Target, an ASCH domain-containing protein from Hyphomicrobiales: MLIKREILERIKCGEIKLQFRRWRRRTIRPGGTLKTAVGMLQIGAITPTSADLVTDADARDAGFADRADFLRWLDMMKPGELDRIEVSYLGEDPRIALRMDTNFDNAALAQISHALDKIDSGAYPGWSRDVLALIAERPGERAEALAEAVAMEKAAFKPRVRLLKELGLTESLDTGYRLSPRGQAVFDRIAK

Starting binder, a 63-residue minibinder with three helices: DNMTPLEMQFYLEEMLEYFMDEYEETGDHDPFLAFIGEMDGKGVDEELLDQKHSQFVDFMMAQ

The predicted pose of the binder on its target:
Amino acid sequence: MLIKREILERIKCGEIKLQFRRWRRRTIRPGGTLKTAVGMLQIGAITPTSADLVTDADARDAGFADRADFLRWLDMMKPGELDRIEVSYLGEDPRIALRMDTNFDNAALAQISHALDKIDSGAYPGWSRDVLALIAERPGERAEALAEAVAMEKAAFKPRVRLLKELGLTESLDTGYRLSPRGQAVFDRIAK
Amino acid sequence: DNMTPLEMQFYLEEMLEYFMDEYEETGDHDPFLAFIGEMDGKGVDEELLDQKHSQFVDFMMAQ
């Protein structure tokens, strides 16, 4: 479920309490969470509904002026099942704390290694460990230069560094990247 | 190319549905990463791409 920043800020302050989506499949789960630009959102109940059942109050709780405004917006979406989704602000992005977590035992290291193996599949075998090493050696260098060093196109490189960021192993700088404290500790353990 | 910001938001949402379905069938995340790289190269809002990327990764890791 994709939410633009203006709406995210209004969810964070409590003004917006609902989201509506028409989709072929749900991209979220009841009770799940979303990491966003403003922090973590809590997903509450997901209730199947229809345009006829959406009230002016529901539309306003979703950030529309009224039901008519909601319907104009809904007409721009593809056909599908309509869900009424409860949303609230949960707190700070958990990746901030994860990047600082250097206290992991061998079982946790095995889980991290498994995640690295899972993302290593495809056109660039073993890329995750090579890219960790590269960022460790060349912090703050431009993505284009780093991509060239590992024989990747920039368009393939940047999304892959984002995978490492999701694991809490890298941080984006104004230019380039650095290993997080966690990323350095993992790299030191796997480099032997 | 002629998409409004709102149309781009709907398109990215539809593509996430598609790539979740494809990953469930194939176990291959490379097509999603190629899509994100293409959108980034076209100058799509990085906050939207980061949100979409994070959501796909959470989904992938839960499989």
């Amino acid at each position: 479920m994709l939410i633009k920043r203006e709406i995210l800020e209004r969810i964070k302050c409590g003004e917006i309490k609902l989201q509506f989506r028409r989709w072929r499949r749900r991209t979220i789960r009841p009770g799940g969470t979303l990491k966003t630009a403003v922090g973590m959102l809590q997903i509450g109940a997901i209730t199947p509904t229809s345009a006829d059942l959406v009230t002016d109050a529901d539309a306003r709780d979703a950030g529309f002026a009224d039901r008519a405004d909601f319907l104009r917006w809904l007409d721009m979406m593809k056909p599908g099942e309509l869900d009424r989704i409860e949303v609230s602000y949960l707190g700070e992005d958990p990746r901030i704390a994860l990047r600082m977590d250097t206290n992991f035992d061998n079982a946790a290291l095995a889980q991290i290694s498994h995640a690295l193996d899972k993302i290593d599949s495809g056109a660039y075998p073993g890329w995750s460990r090579d890219v960790l090493a590269l960022i460790a050696e060349r912090p703050g260098e431009r993505a284009e230069a780093l991509a060239e060093a590992v024989a990747m196109e920039k368009a393939a490189f940047k999304p892959r560094v984002r995978l490492l960021k999701e694991l809490g192993l890298t941080e984006s700088l104004d230019t380039g990247y650095r290993l997080s404290p966690r990323g350095q500790a993992v790299f030191d353990r796997i480099a032997k | 190319d002629n998409m409004t910001p709102l149309e781009m938001q709907f398109y990215l949402e539809e593509m996430l549905e598609y790539f979740m379905d494809e990953y469930e069938e194939t176990g291959d995340h490379d097509p999603f990463l190629a899509f994100i790289g293409e959108m980034d190269g076209k100058g799509v809002d990085e906050e939207l791409l980061d949100q979409k990327h994070s959501q796909f990764v959470d989904f992938m890791m839960a499989q």

The site is broad. Binder helix 1 lies along the target's Leu2, the stretch from Trp23 to Thr27, and a hydrophobic patch around Trp73. Helix 2 reaches target Ile119 and the segment from Lys158 to Leu163, while helix 3 spans from the target's N-terminus to Glu166. All structures and binding effects here are computed and would need experiments to confirm them.

## Trial 1: I36V/D40E/E47D

Binder Ile36 rests against target Pro159, Asp40 pairs with target Lys158 and Arg162, and Glu47 contacts target Ala37 and forms a salt bridge with Arg5. The predicted change in binding for I36V/D40E/E47D is an increase, and this variant becomes the parent sequence, the best design so far.

Val36 and Asp47 keep their partners, while Glu40 retains only Arg162. Binder contacts around the target's N-terminus also shift. These conservative mutations may adjust the overall fit, but none can be credited alone.

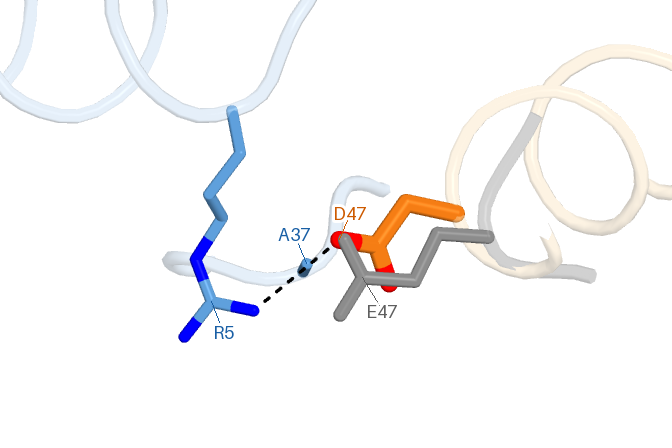
E47D beside target Arg5 and Ala37, with the old side chain gray, the new one orange and target residues blue. Here and below, any dashes link polar atoms that lie close in one sampled model; some don't hold up in repeat predictions, and the text doesn't count them.

## Trial 2: L12F

Leu12, in binder helix 1, now only grazes target Leu2. Should the binder carry L12F, its predicted affinity will fall, so Leu12 stays.

Phe12 finds no lasting partner, and binder Gln9 and Glu13 lose contacts with target Lys4 and Arg21, respectively. The larger ring may disturb its neighbors without adding useful packing.

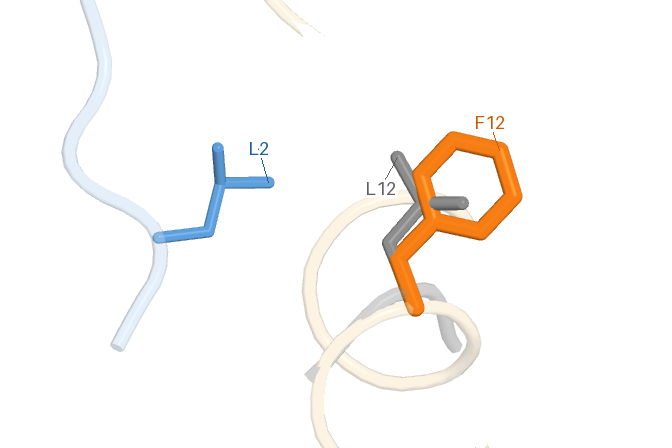
L12F beside target Leu2.

## Trial 3: E17D

Binder Glu17 lies against target Trp23 and Arg25 and hydrogen-bonds to the backbone of Arg24 and Arg25. With E17D, modelled association is disfavored relative to the parent sequence, and the mutation is dropped.

Asp17 touches only target Thr27. It has the same charge but is one methylene shorter, so it probably cannot reach the backbone groups that glutamate engages.

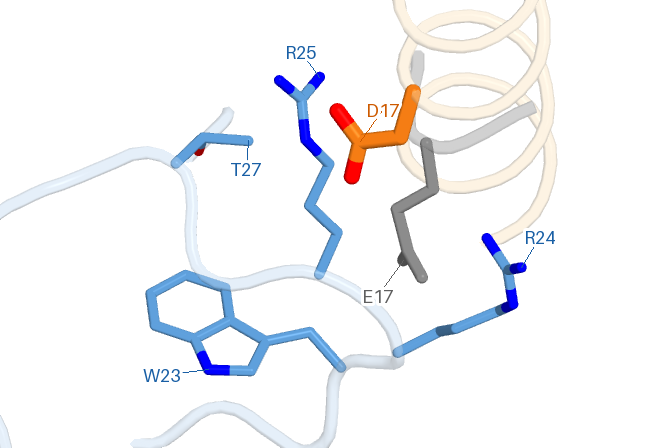
E17D with target Trp23, Arg24, Arg25 and Thr27.

## Trial 4: H53F

His53, in binder helix 3, sits against target Arg162 and Leu163. Computed binding increases with H53F, which joins the parent sequence.

Phe53 has the same partners. A nonpolar ring likely suits leucine and the aliphatic part of arginine better than a polar imidazole, which is costlier to remove from water.

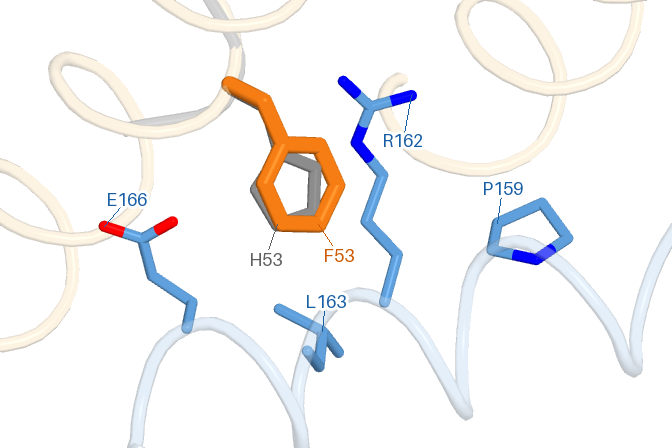
H53F with target Pro159, Arg162, Leu163 and Glu166.

## Trial 5: E13K/Y23K/L33M

Binder Glu13 contacts target Met1 and Leu2, hydrogen-bonds to the Leu2 backbone and pairs with Arg21. Binder Tyr23 brushes target Lys118, and Leu33 lies against target Pro159, Arg160 and Leu163. If the binder carries E13K/Y23K/L33M, its expected affinity falls sharply, and the set is discarded.

The complex cannot be modelled reliably, so there are no new contacts to interpret. Two added lysines near basic target residues could be unfavorable together, but the responsible mutation is unknown.

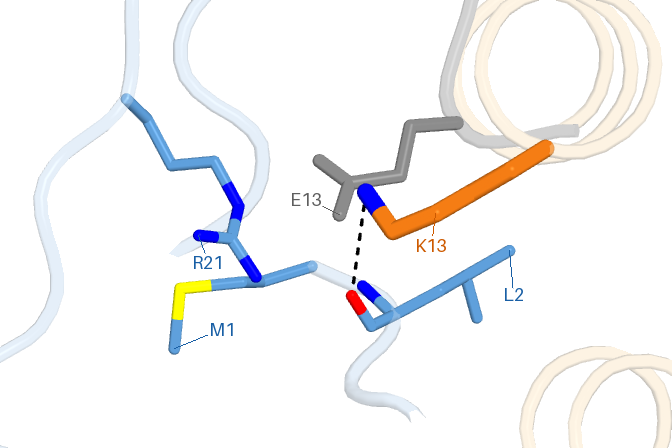
E13K with target Met1, Leu2 and Arg21.

## Trial 6: H29K

His29, in binder helix 2, touches target Ile119 and hydrogen-bonds to its backbone. For the binder carrying H29K, predicted association is on par with the parent sequence, which keeps His29.

Lys29 preserves both interactions and also reaches target Leu163 and the Ser121 backbone. The cost of ordering a flexible side chain may offset these additions.

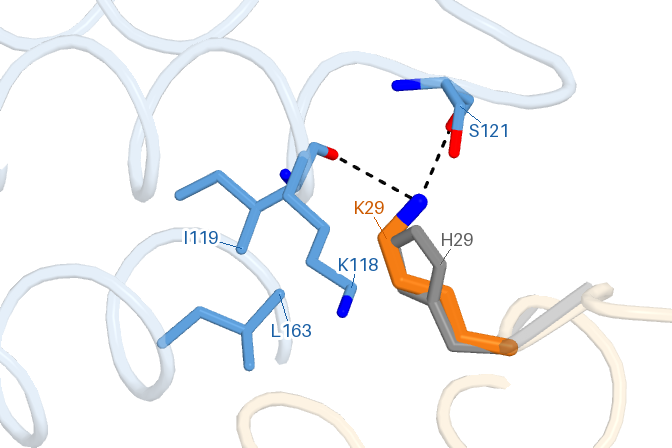
H29K with target Lys118, Ile119, Ser121 and Leu163.

## Trial 7: K52L

Lys52, in binder helix 3, leans on target Leu2. The modelled effect of K52L is an increase in binding, and the mutation is carried forward.

Leu52 still contacts target Leu2, and binder Gln9 and Leu12 now settle against it too. Replacing a charged side chain with a hydrophobic one probably gives this target leucine a better nonpolar enclosure.

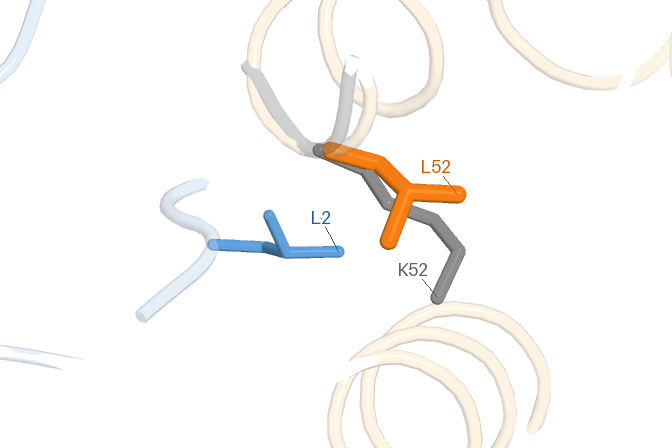
K52L beside target Leu2.

## Trial 8: H29K

The same mutation is now made alongside Leu52, with binder His29 still engaging target Ile119. Should this binder carry H29K, its predicted affinity will hold steady, so histidine remains.

Lys29 again adds contacts with target Ser121 and Leu163. More contacts need not mean stronger predicted binding.

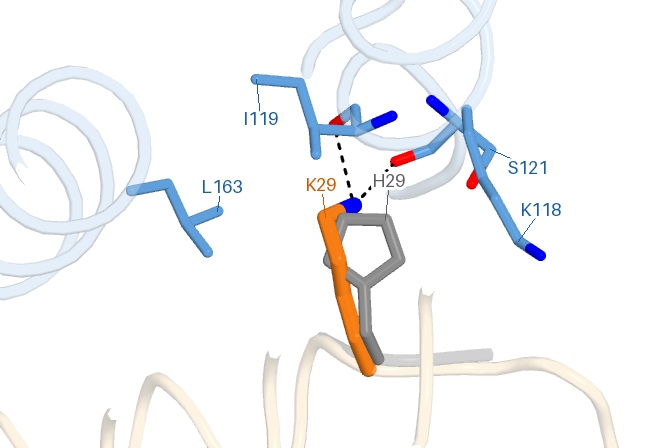
H29K near target Lys118, Ile119, Ser121 and Leu163.

## Trial 9: E13A/E24P/L33A

Binder Glu13 engages target Leu2 and Arg21, Glu24 pairs with target Arg25, and Leu33 covers target Pro159, Arg160 and Leu163. With E13A/E24P/L33A, computed association roughly matches the parent sequence, which is retained.

Ala13 keeps only packing against Leu2, Pro24 has no persistent partner, and Ala33 skims Pro159 and Arg160. Binder Asp50 gains a salt bridge to target Arg162, which may compensate in part. The tolerance suggests that losing Glu13 or Leu33 does not by itself explain trial 5.

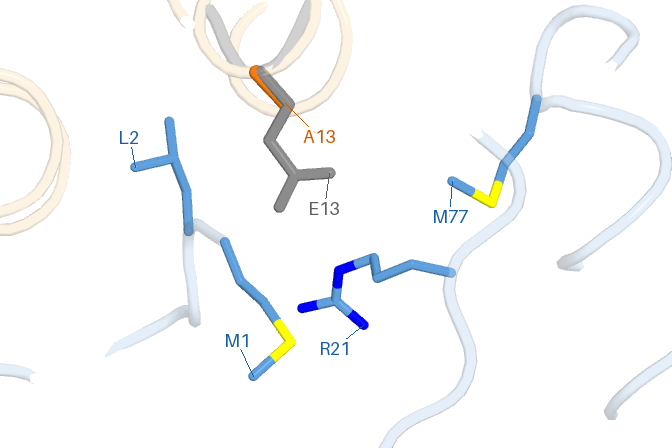
E13A with target Met1, Leu2, Arg21 and Met77.

## Trial 10: E24A

This trial isolates binder Glu24, which forms a salt bridge with target Arg25. The predicted change in binding for E24A is essentially none, and the parent sequence stands.

Ala24 makes no stable contact, while binder Asp21 gains packing against Arg25. Because Asp21 already pairs with this arginine, a second acid may be redundant.

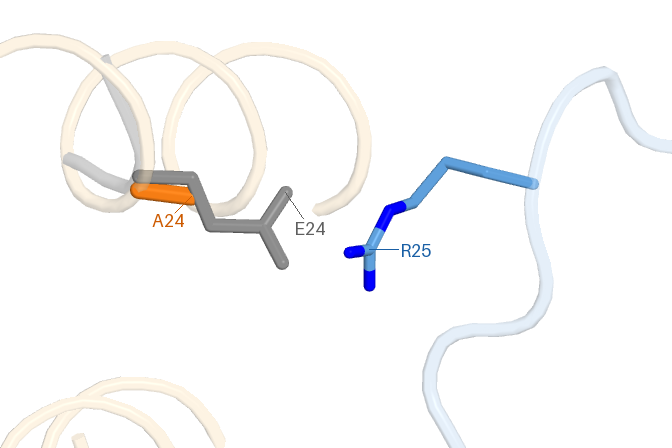
E24A beside target Arg25.

## Trial 11: E17K/S54T/Q63L

Binder Glu17 holds the target's Trp23 to Arg25 stretch, Ser54 hydrogen-bonds to target Glu166, and Gln63 makes a backbone hydrogen bond to target Lys118. Should the binder carry E17K/S54T/Q63L, its modelled affinity will fall, so none is kept.

Lys17 retains only packing against Arg25, and Leu63 makes faint contact with Lys118. Thr54 keeps Glu166 and adds target Lys35 and Arg95. Given trial 3, losing Glu17's hydrogen bonds is a plausible cause, though the other mutations may contribute.

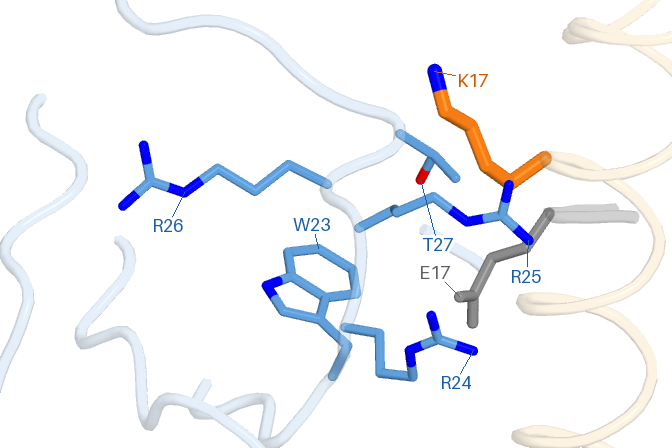
E17K with the target stretch from Trp23 to Thr27.

## Trial 12: E13R/E24D/F53I

Binder Glu13 and Glu24 pair with target Arg21 and Arg25, respectively, and Phe53 rests on target Arg162 and Leu163. For the binder carrying E13R/E24D/F53I, predicted association is level with the parent sequence, which is unchanged.

Arg13 keeps the hydrogen bond to the target's Leu2 backbone but places a positive charge near Arg21. Asp24 and Ile53 keep their partners. Position 53 may therefore need hydrophobicity more than aromaticity, and a positive residue at 13 seems insufficient to explain trial 5.

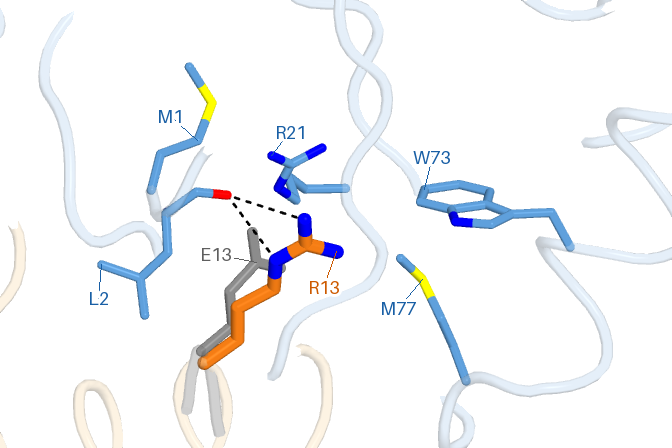
E13R with target Met1, Leu2, Arg21, Trp73 and Met77.

## Trial 13: H29K/E40D/V57N

Binder His29 engages target Ile119, Glu40 pairs with target Arg162, and Val57 touches target Glu166. Computed binding shows no real change with H29K/E40D/V57N, and the set is not adopted.

Lys29 again reaches Ser121 and Leu163 on the target, Asp40 regains Lys158, and Asn57 stays against Glu166. Either acid appears workable at position 40.

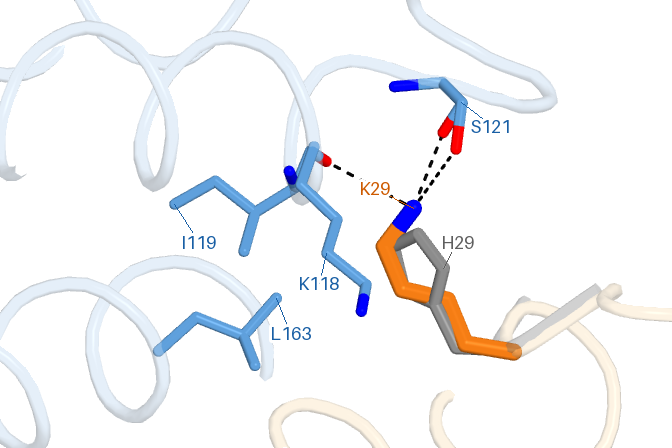
H29K with target Lys118, Ile119, Ser121 and Leu163.

## Trial 14: D21S/E46T/D50K

Binder Asp21 forms salt bridges with target Arg24 and Arg25, Glu46 with target Arg162, and Asp50 with target Arg95, although Asp50 also lies near the target's acidic Glu166. If the binder carries D21S/E46T/D50K, its predicted affinity drops steeply, and the parent sequence stays.

No trustworthy bound arrangement emerges. Removing three acids and adding a lysine probably spoils the charge match with these arginines, but the individual effects cannot be separated.

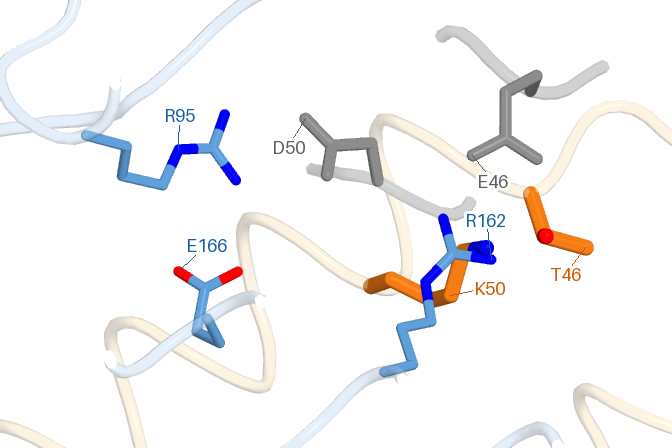
D50K and E46T laid onto the parent sequence's pose, with target Arg95, Arg162 and Glu166.

## Trial 15: M60Y

Met60, in binder helix 3, hydrogen-bonds through its backbone to target Lys118. With M60Y, modelled association is comparable to the parent sequence, so Met60 remains.

Tyr60 keeps that bond and adds packing and a hydrogen bond to the Lys118 backbone. The contacts do not explain why these additions bring no predicted gain.

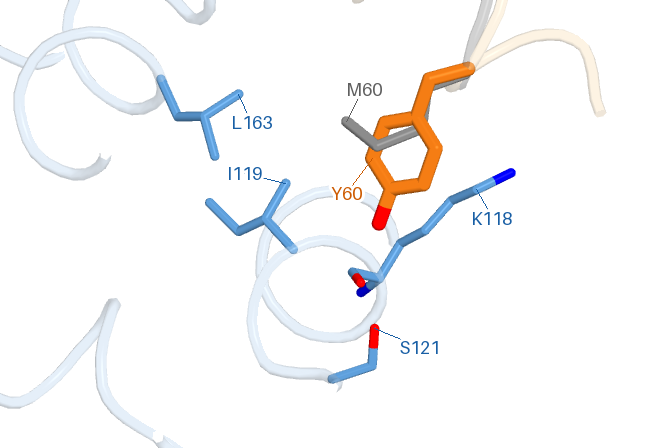
M60Y with target Lys118, Ile119, Ser121 and Leu163.

## The resulting design

The best design carries I36V/D40E/E47D/K52L/H53F: DNMTPLEMQFYLEEMLEYFMDEYEETGDHDPFLAFVGEMEGKGVDEDLLDQLFSQFVDFMMAQ

It is predicted to bind far better than the starting binder, and its interface is modelled with confidence.

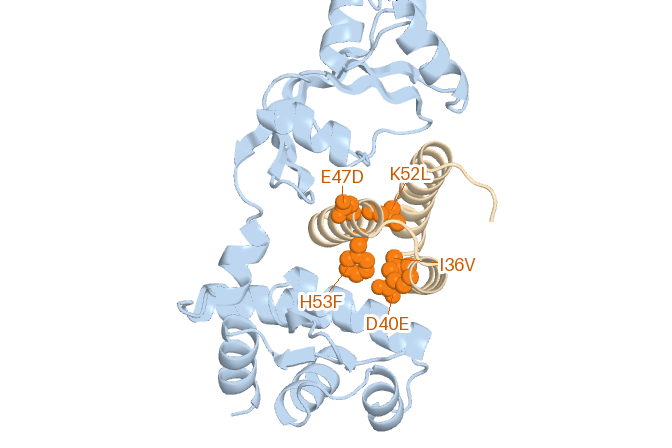
The final complex, with the target pale blue, the binder pale orange and the mutated side chains as orange spheres.

The predictions favor hydrophobic side chains at two binder positions: leucine at 52 against target Leu2, and phenylalanine, or possibly isoleucine, at 53 against target Arg162 and Leu163. They also favor glutamate at 17, long enough to reach the backbone of target Arg24 and Arg25. Acids at 21, 46 and 50 appear worth keeping as a group, while those at 40 and 47 pair with target Arg162 and Arg5. Binder Leu6 and Phe10 cover the target's Trp73 patch, but their importance is untested.

Binder positions 24, 29 and 60 accept the substitutions tried without predicted benefit, and 13, 33 and 57 tolerate change in some combinations. The predictions argue against phenylalanine at 12, shortening or reversing the acid at 17, and making the binder markedly more positive where it faces this arginine-rich surface.